Engineer: What surface of the target does this nanobody cover?

Analyst: It covers a patch of strands and loops, bordered by part of a helix, on an Rrf2 family protein from Clostridia. All structures and binding effects here are inferred by computation, not measured.

Engineer: These are the sequences, numbered sequentially along each chain rather than by an antibody scheme.

Target: MMITRESDYAIRIIRALKDGELLPLEQICQRELVPKQFAYKILKKLERSGLVSIRRGAGGGCILNRSLADLTLLDIIKAADEEFFLNPCLDSQYHCGYAASFDGCKVHCELARVQRVLEEELKRTSLDRLFNESG

Starting binder: QVQLQESGGGLVQPGGSLRLSCAASGFTFSIFVMSWVRQAPGEGREWVSFINQKGNHTGYADSVKGRFTIARDNVKNTLYLLMDSLKSDDTAVYYCAKGAAFRESSEYVYWGQGTQVTVSS

Each trial alters the parent sequence, meaning the best design so far. What happens with F50M?

Analyst: The binder's Phe50, in CDR2, rests against target Leu22 and Ile63. Computed binding goes down with methionine, and the variant has no reliable placement. A flat, rigid ring may cover this hydrophobic pair better than a flexible chain.

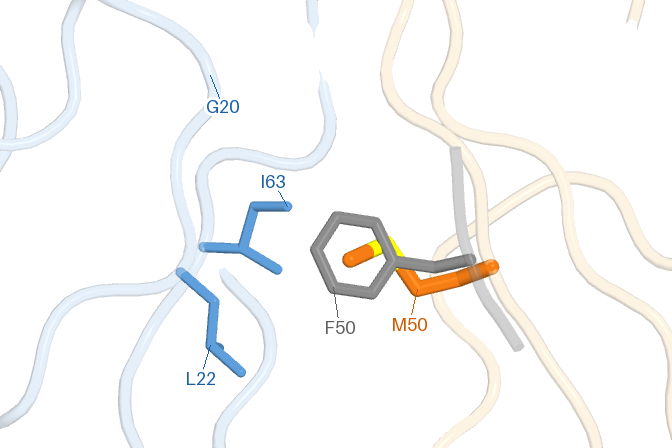
F50M is shown with the old side chain gray, the new one orange, and target Gly20, Leu22 and Ile63 blue. Here and below, any dashes link polar atoms that lie close in one sampled model; a bond that most other predictions lack is treated as absent in the text.

Engineer: What about Y108L, in CDR3?

Analyst: Tyr108 hydrogen-bonds to the backbone of target Arg48 and lies against Ser49 and Gly50. Predicted binding is about the same, so the parent sequence stays. Leucine makes no lasting contact, while binder Gln53 gains hydrogen bonds to the target backbone at Leu64 and Asn65. Either those compensate or the tyrosine contributes little.

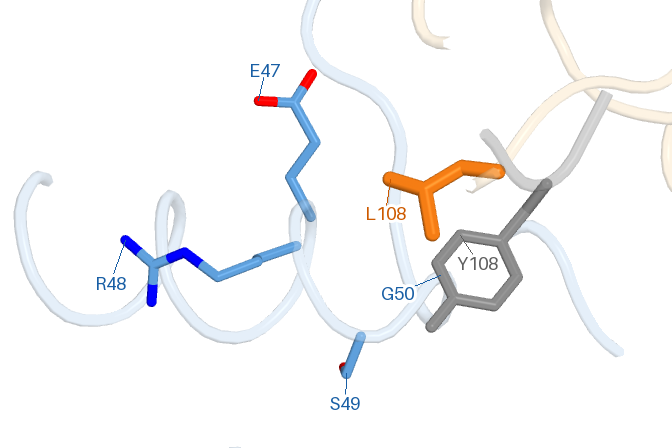
Y108L is shown beside target Arg48, Ser49 and Gly50.

Engineer: And Y108Q?

Analyst: This replaces the same ring along target Arg48 to Gly50. Computed binding hardly moves, and tyrosine stays. Glutamine touches only Gly50, which suggests that the ring and its hydrogen bond are dispensable.

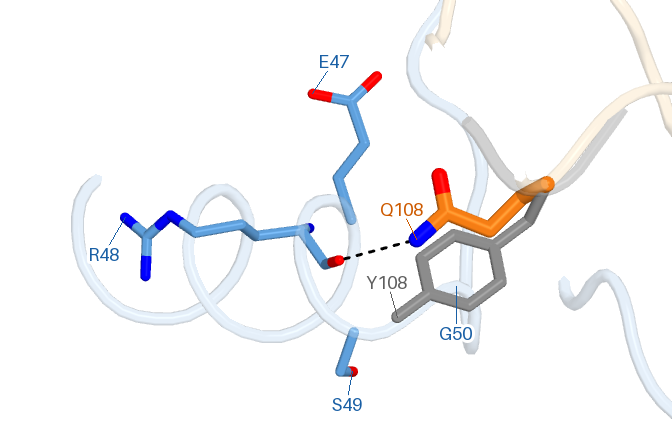
Y108Q appears with target Arg48, Ser49 and Gly50.

Engineer: How does N52R fare?

Analyst: Asn52, in CDR2, sits against the target loop at Gly20. Arginine is predicted to destabilize the complex. No dependable binding geometry emerges, perhaps because such a long, charged side chain is hard to fit so near the loop's backbone.

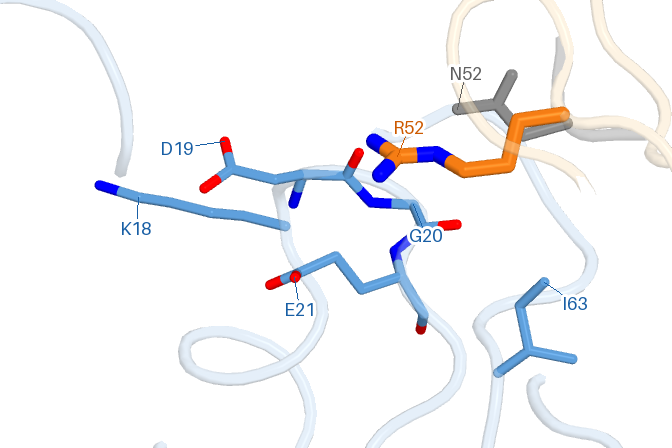
N52R is laid onto the earlier design's pose near target Asp19, Gly20 and Glu21.

Engineer: What does A100N do?

Analyst: Ala100, in CDR3, only grazes target Ser53, Ile63 and Asn65. The variant is expected to be a weaker binder, and its position on the target is uncertain. Light contact need not mean spare room: a larger, polar amide may crowd this spot.

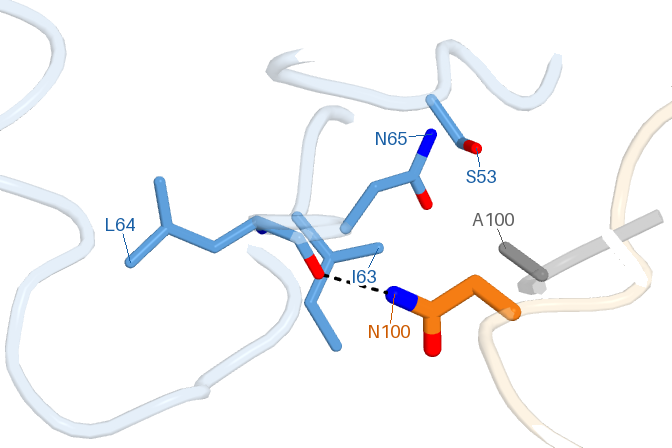
A100N is drawn with target Ser53, Ile63 and Asn65.

Engineer: What about V33L, in CDR1?

Analyst: Val33 leans on target Asn65. Computed binding goes up sharply, and this variant becomes the parent sequence. Leu33 keeps that contact, reaches target Ile63 and forms a backbone-to-backbone hydrogen bond with Asn65. Binder Gln53 also gains a hydrogen bond to the Asn65 backbone and a contact with target Ser67. The extra carbon probably fills a hydrophobic gap and helps the backbones settle together.

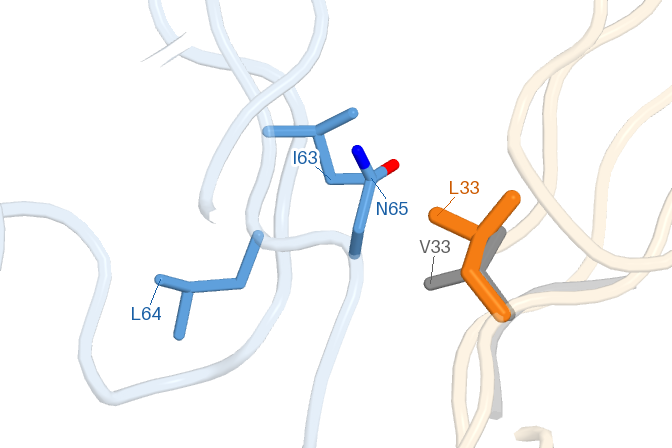
V33L is shown next to target Ile63, Leu64 and Asn65.

Engineer: And L33G at that position?

Analyst: Leu33 touches target Ile63 and pairs with the Asn65 backbone. Glycine is predicted to destabilize the complex severely, leaving no trustworthy pose. It removes the side-chain packing and probably loosens the binder's backbone too.

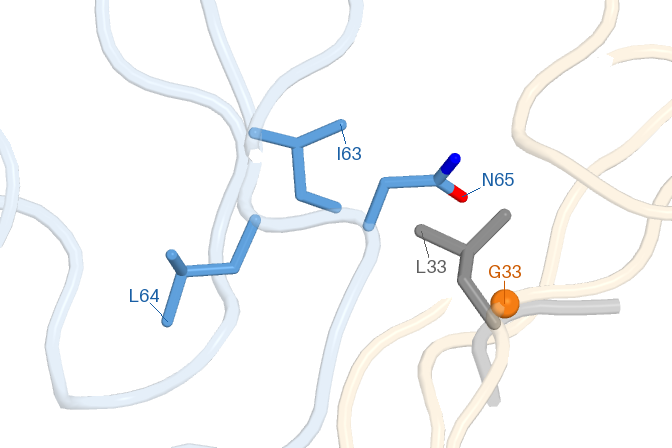
L33G appears with target Ile63, Leu64 and Asn65.

Engineer: How about L33F?

Analyst: This replaces the same leucine against target Ile63 and Asn65. Computed binding goes down, so leucine stays. Phenylalanine keeps those contacts and adds target Gly20, Leu64 and Arg66, while the backbone of binder Ala100 gains a hydrogen bond to Asn65. However, binder Ile31 loses its packing against target Ser67 and Asp70, and binder Gln53 loses its bond to the Asn65 backbone. The ring seems to make room at its neighbors' expense.

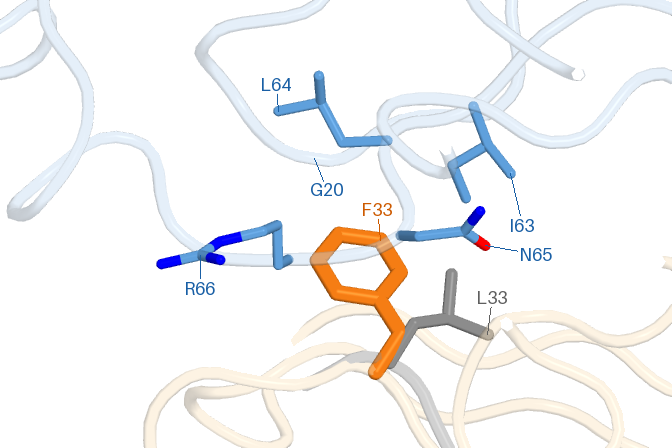
L33F is drawn among target Gly20, Ile63, Leu64, Asn65 and Arg66.

Engineer: What happens with Y108S?

Analyst: Tyr108 now lies along target Arg48, Ser49 and Gly50, still bonded to the Arg48 backbone. Predicted binding is essentially unchanged, and the substitution is not kept. Serine merely brushes Gly50, so these contacts appear to matter little.

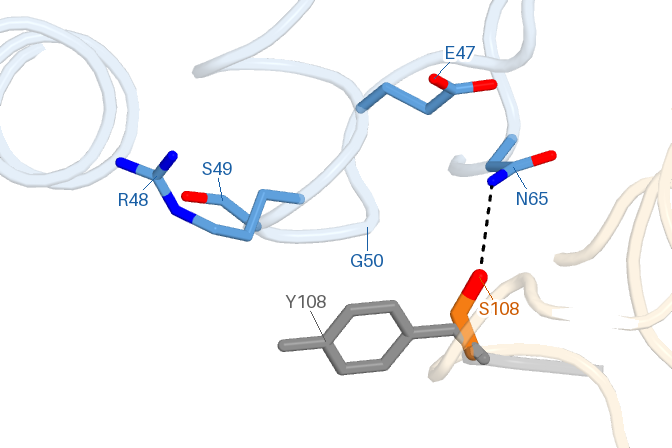
Y108S is shown near target Arg48, Ser49 and Gly50.

Engineer: And Y108Q, with Leu33 in place?

Analyst: Tyrosine starts with those same contacts, from target Arg48 to Gly50. Computed binding holds level, and the parent sequence stays. Glutamine keeps the Gly50 contact and this time bonds to the Arg48 backbone, but that bond brings no evident advantage.

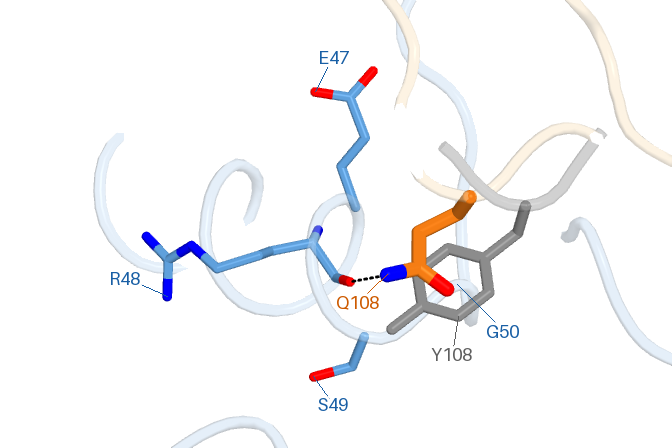
Y108Q is drawn beside target Arg48, Ser49 and Gly50.

Engineer: What does S105D do?

Analyst: Ser105, in CDR3, has no persistent contact with the target. Aspartate is predicted to stabilize the complex and joins the parent sequence. It makes no persistent contact either, so the contacts don't explain the gain. Longer-range electrostatics or a change in loop shape could contribute.

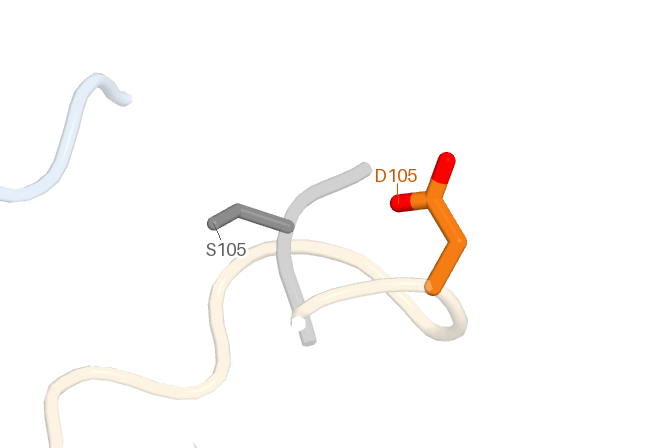
S105D is shown with the old binder laid onto the new pose and no target residue close enough to draw.

Engineer: How does I31L fare?

Analyst: Ile31, in CDR1, rests on target Ser67 and Asp70 and shares a backbone-to-backbone hydrogen bond with Ser67. The variant is expected to be a stronger binder and is carried forward. Leucine has the same contacts, so they offer no explanation. Moving the branch away from the backbone might ease the fit.

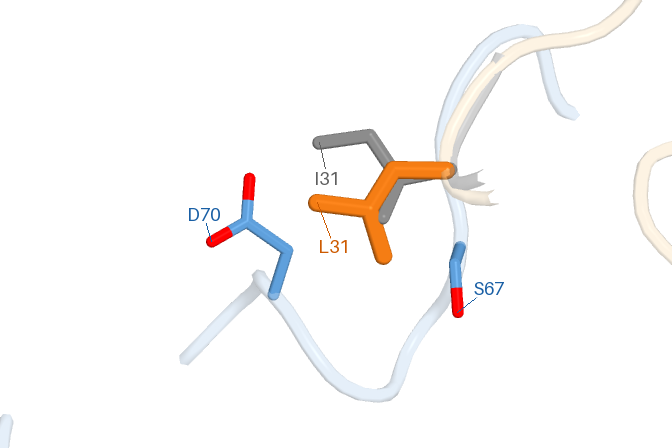
I31L appears beside target Ser67 and Asp70.

Engineer: What about L33G in this parent sequence?

Analyst: Leu33 still touches target Ile63 and Asn65, with its backbone bond intact. Computed binding again goes down steeply, and the binder cannot be placed with confidence. Leu31 and Asp105 in the binder apparently cannot make up for the missing side chain.

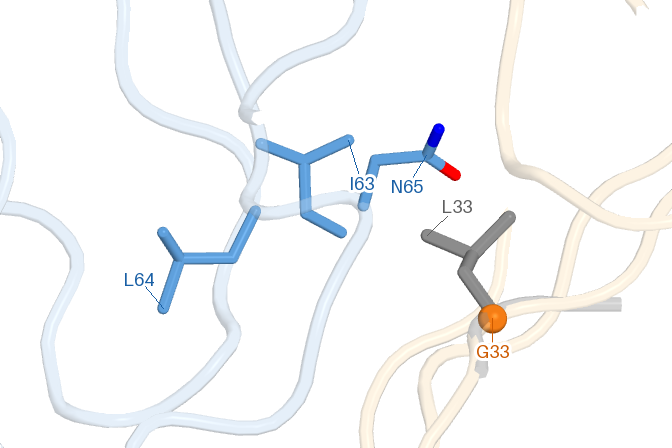
L33G is shown with target Ile63, Leu64 and Asn65.

Engineer: And F102D?

Analyst: Phe102, in CDR3, lies across the target's strands at Ser53, Ile54, Arg55 and Ile63. Aspartate is predicted to destabilize the complex greatly, and no convincing pose remains. Even with Arg55 nearby, a small carboxylate probably cannot replace broad nonpolar packing, and burying a charge is costly.

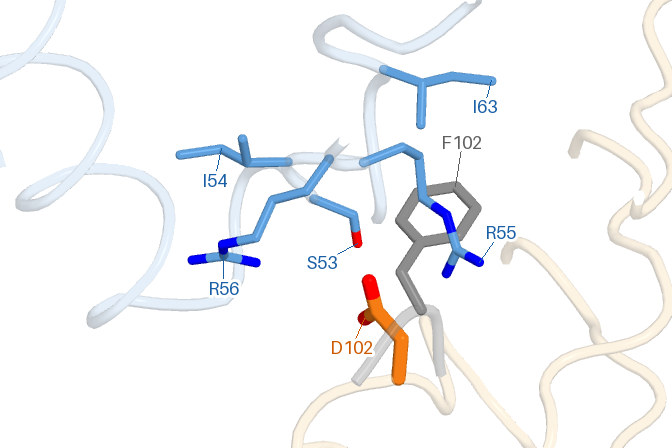
F102D is drawn with target Ser53, Ile54, Arg55 and Ile63.

Engineer: What happens with L31K?

Analyst: Leu31 contacts target Ser67 and Asp70 and bonds to the Ser67 backbone. The variant is expected to be a far weaker binder. Lysine retains all of that and adds a salt bridge to Asp70. Yet binder Leu33 loses both its packing and its backbone bond with target Asn65, and binder Gln53 comes away from Ser67. The charge pair seems a poor trade for that network.

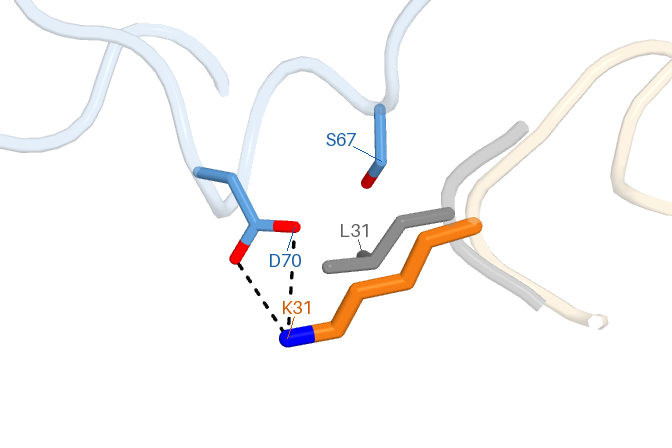
L31K is shown next to target Ser67 and Asp70.

Engineer: How about F102V?

Analyst: The Phe102 ring spans target Ser53 to Arg55 and Ile63. With valine, computed binding goes down a long way, and the bound arrangement is unresolved. Since valine is nonpolar, hydrophobicity alone looks insufficient, and the ring's reach and flat face probably matter.

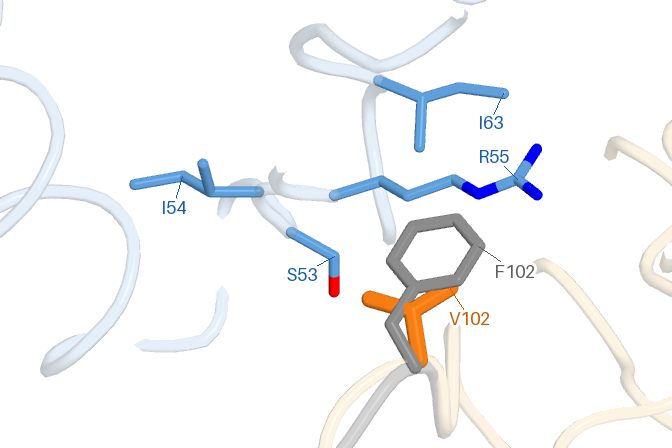
F102V is laid onto the earlier design's pose by target Ser53, Ile54, Arg55 and Ile63.

Engineer: What does L33Y do?

Analyst: Leu33 sits against target Ile63 and Asn65. Tyrosine is predicted to destabilize the complex by a wide margin. Like phenylalanine, it keeps the backbone bond and spreads onto target Gly20, Leu64 and Arg66. But binder Asn52 loses its hydrogen bond to the Gly20 backbone, and binder Gln53 loses those to the Asn65 and Arg66 backbones. The added bulk likely displaces CDR2.

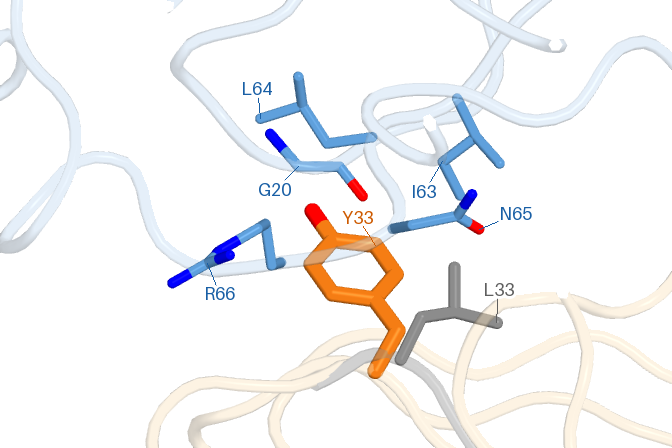
L33Y appears among target Gly20, Ile63, Leu64, Asn65 and Arg66.

Engineer: And N52S?

Analyst: In this parent sequence, Asn52 hydrogen-bonds to the backbone of target Gly20. Computed binding goes down sharply. Serine only skims Gly20 and is probably too short to make the bond. Together with the arginine trial, this suggests that length matters as well as polarity.

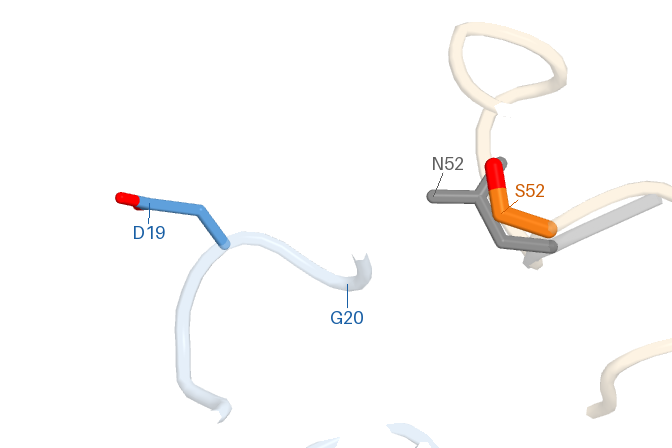
N52S is drawn beside target Asp19 and Gly20.

Engineer: Which design ranks highest overall?

Analyst: The one carrying I31L/V33L/S105D. It is expected to be a much stronger binder than the start, although confidence in its modelled interface is only moderate.

Its sequence is: QVQLQESGGGLVQPGGSLRLSCAASGFTFSLFLMSWVRQAPGEGREWVSFINQKGNHTGYADSVKGRFTIARDNVKNTLYLLMDSLKSDDTAVYYCAKGAAFREDSEYVYWGQGTQVTVSS

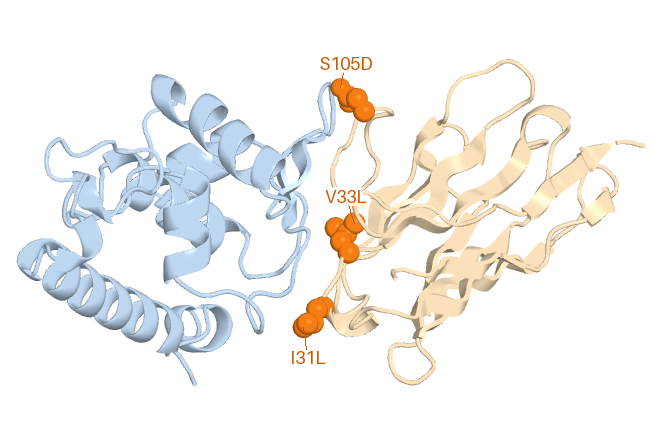
The whole complex shows the target pale blue, the binder pale orange and the I31L/V33L/S105D side chains as orange spheres.

Engineer: So what does this target want from a binder?

Analyst: The predictions favor well-sized nonpolar side chains around target Ile63, flanked by hydrogen bonds to the backbone of the target's loops. On the binder, that means phenylalanine at 50 and 102, and leucine at 33, where valine and glycine seem too small and aromatic rings too bulky. They also favor Leu31 against target Ser67 and Asp70, and Asn52 reaching target Gly20. Binder Gln53 bonds to the target backbone at Asn65 and Arg66, though no trial tests it directly. Aspartate is preferred at binder position 105 for unclear reasons, while 108 tolerates leucine, glutamine or serine.

The predictions argue against asparagine at binder position 100, arginine or serine at 52, and giving up either phenylalanine ring. They also disfavor lysine at 31 and aromatics at 33, whose extra contacts come at the cost of existing hydrogen bonds to the target's backbone.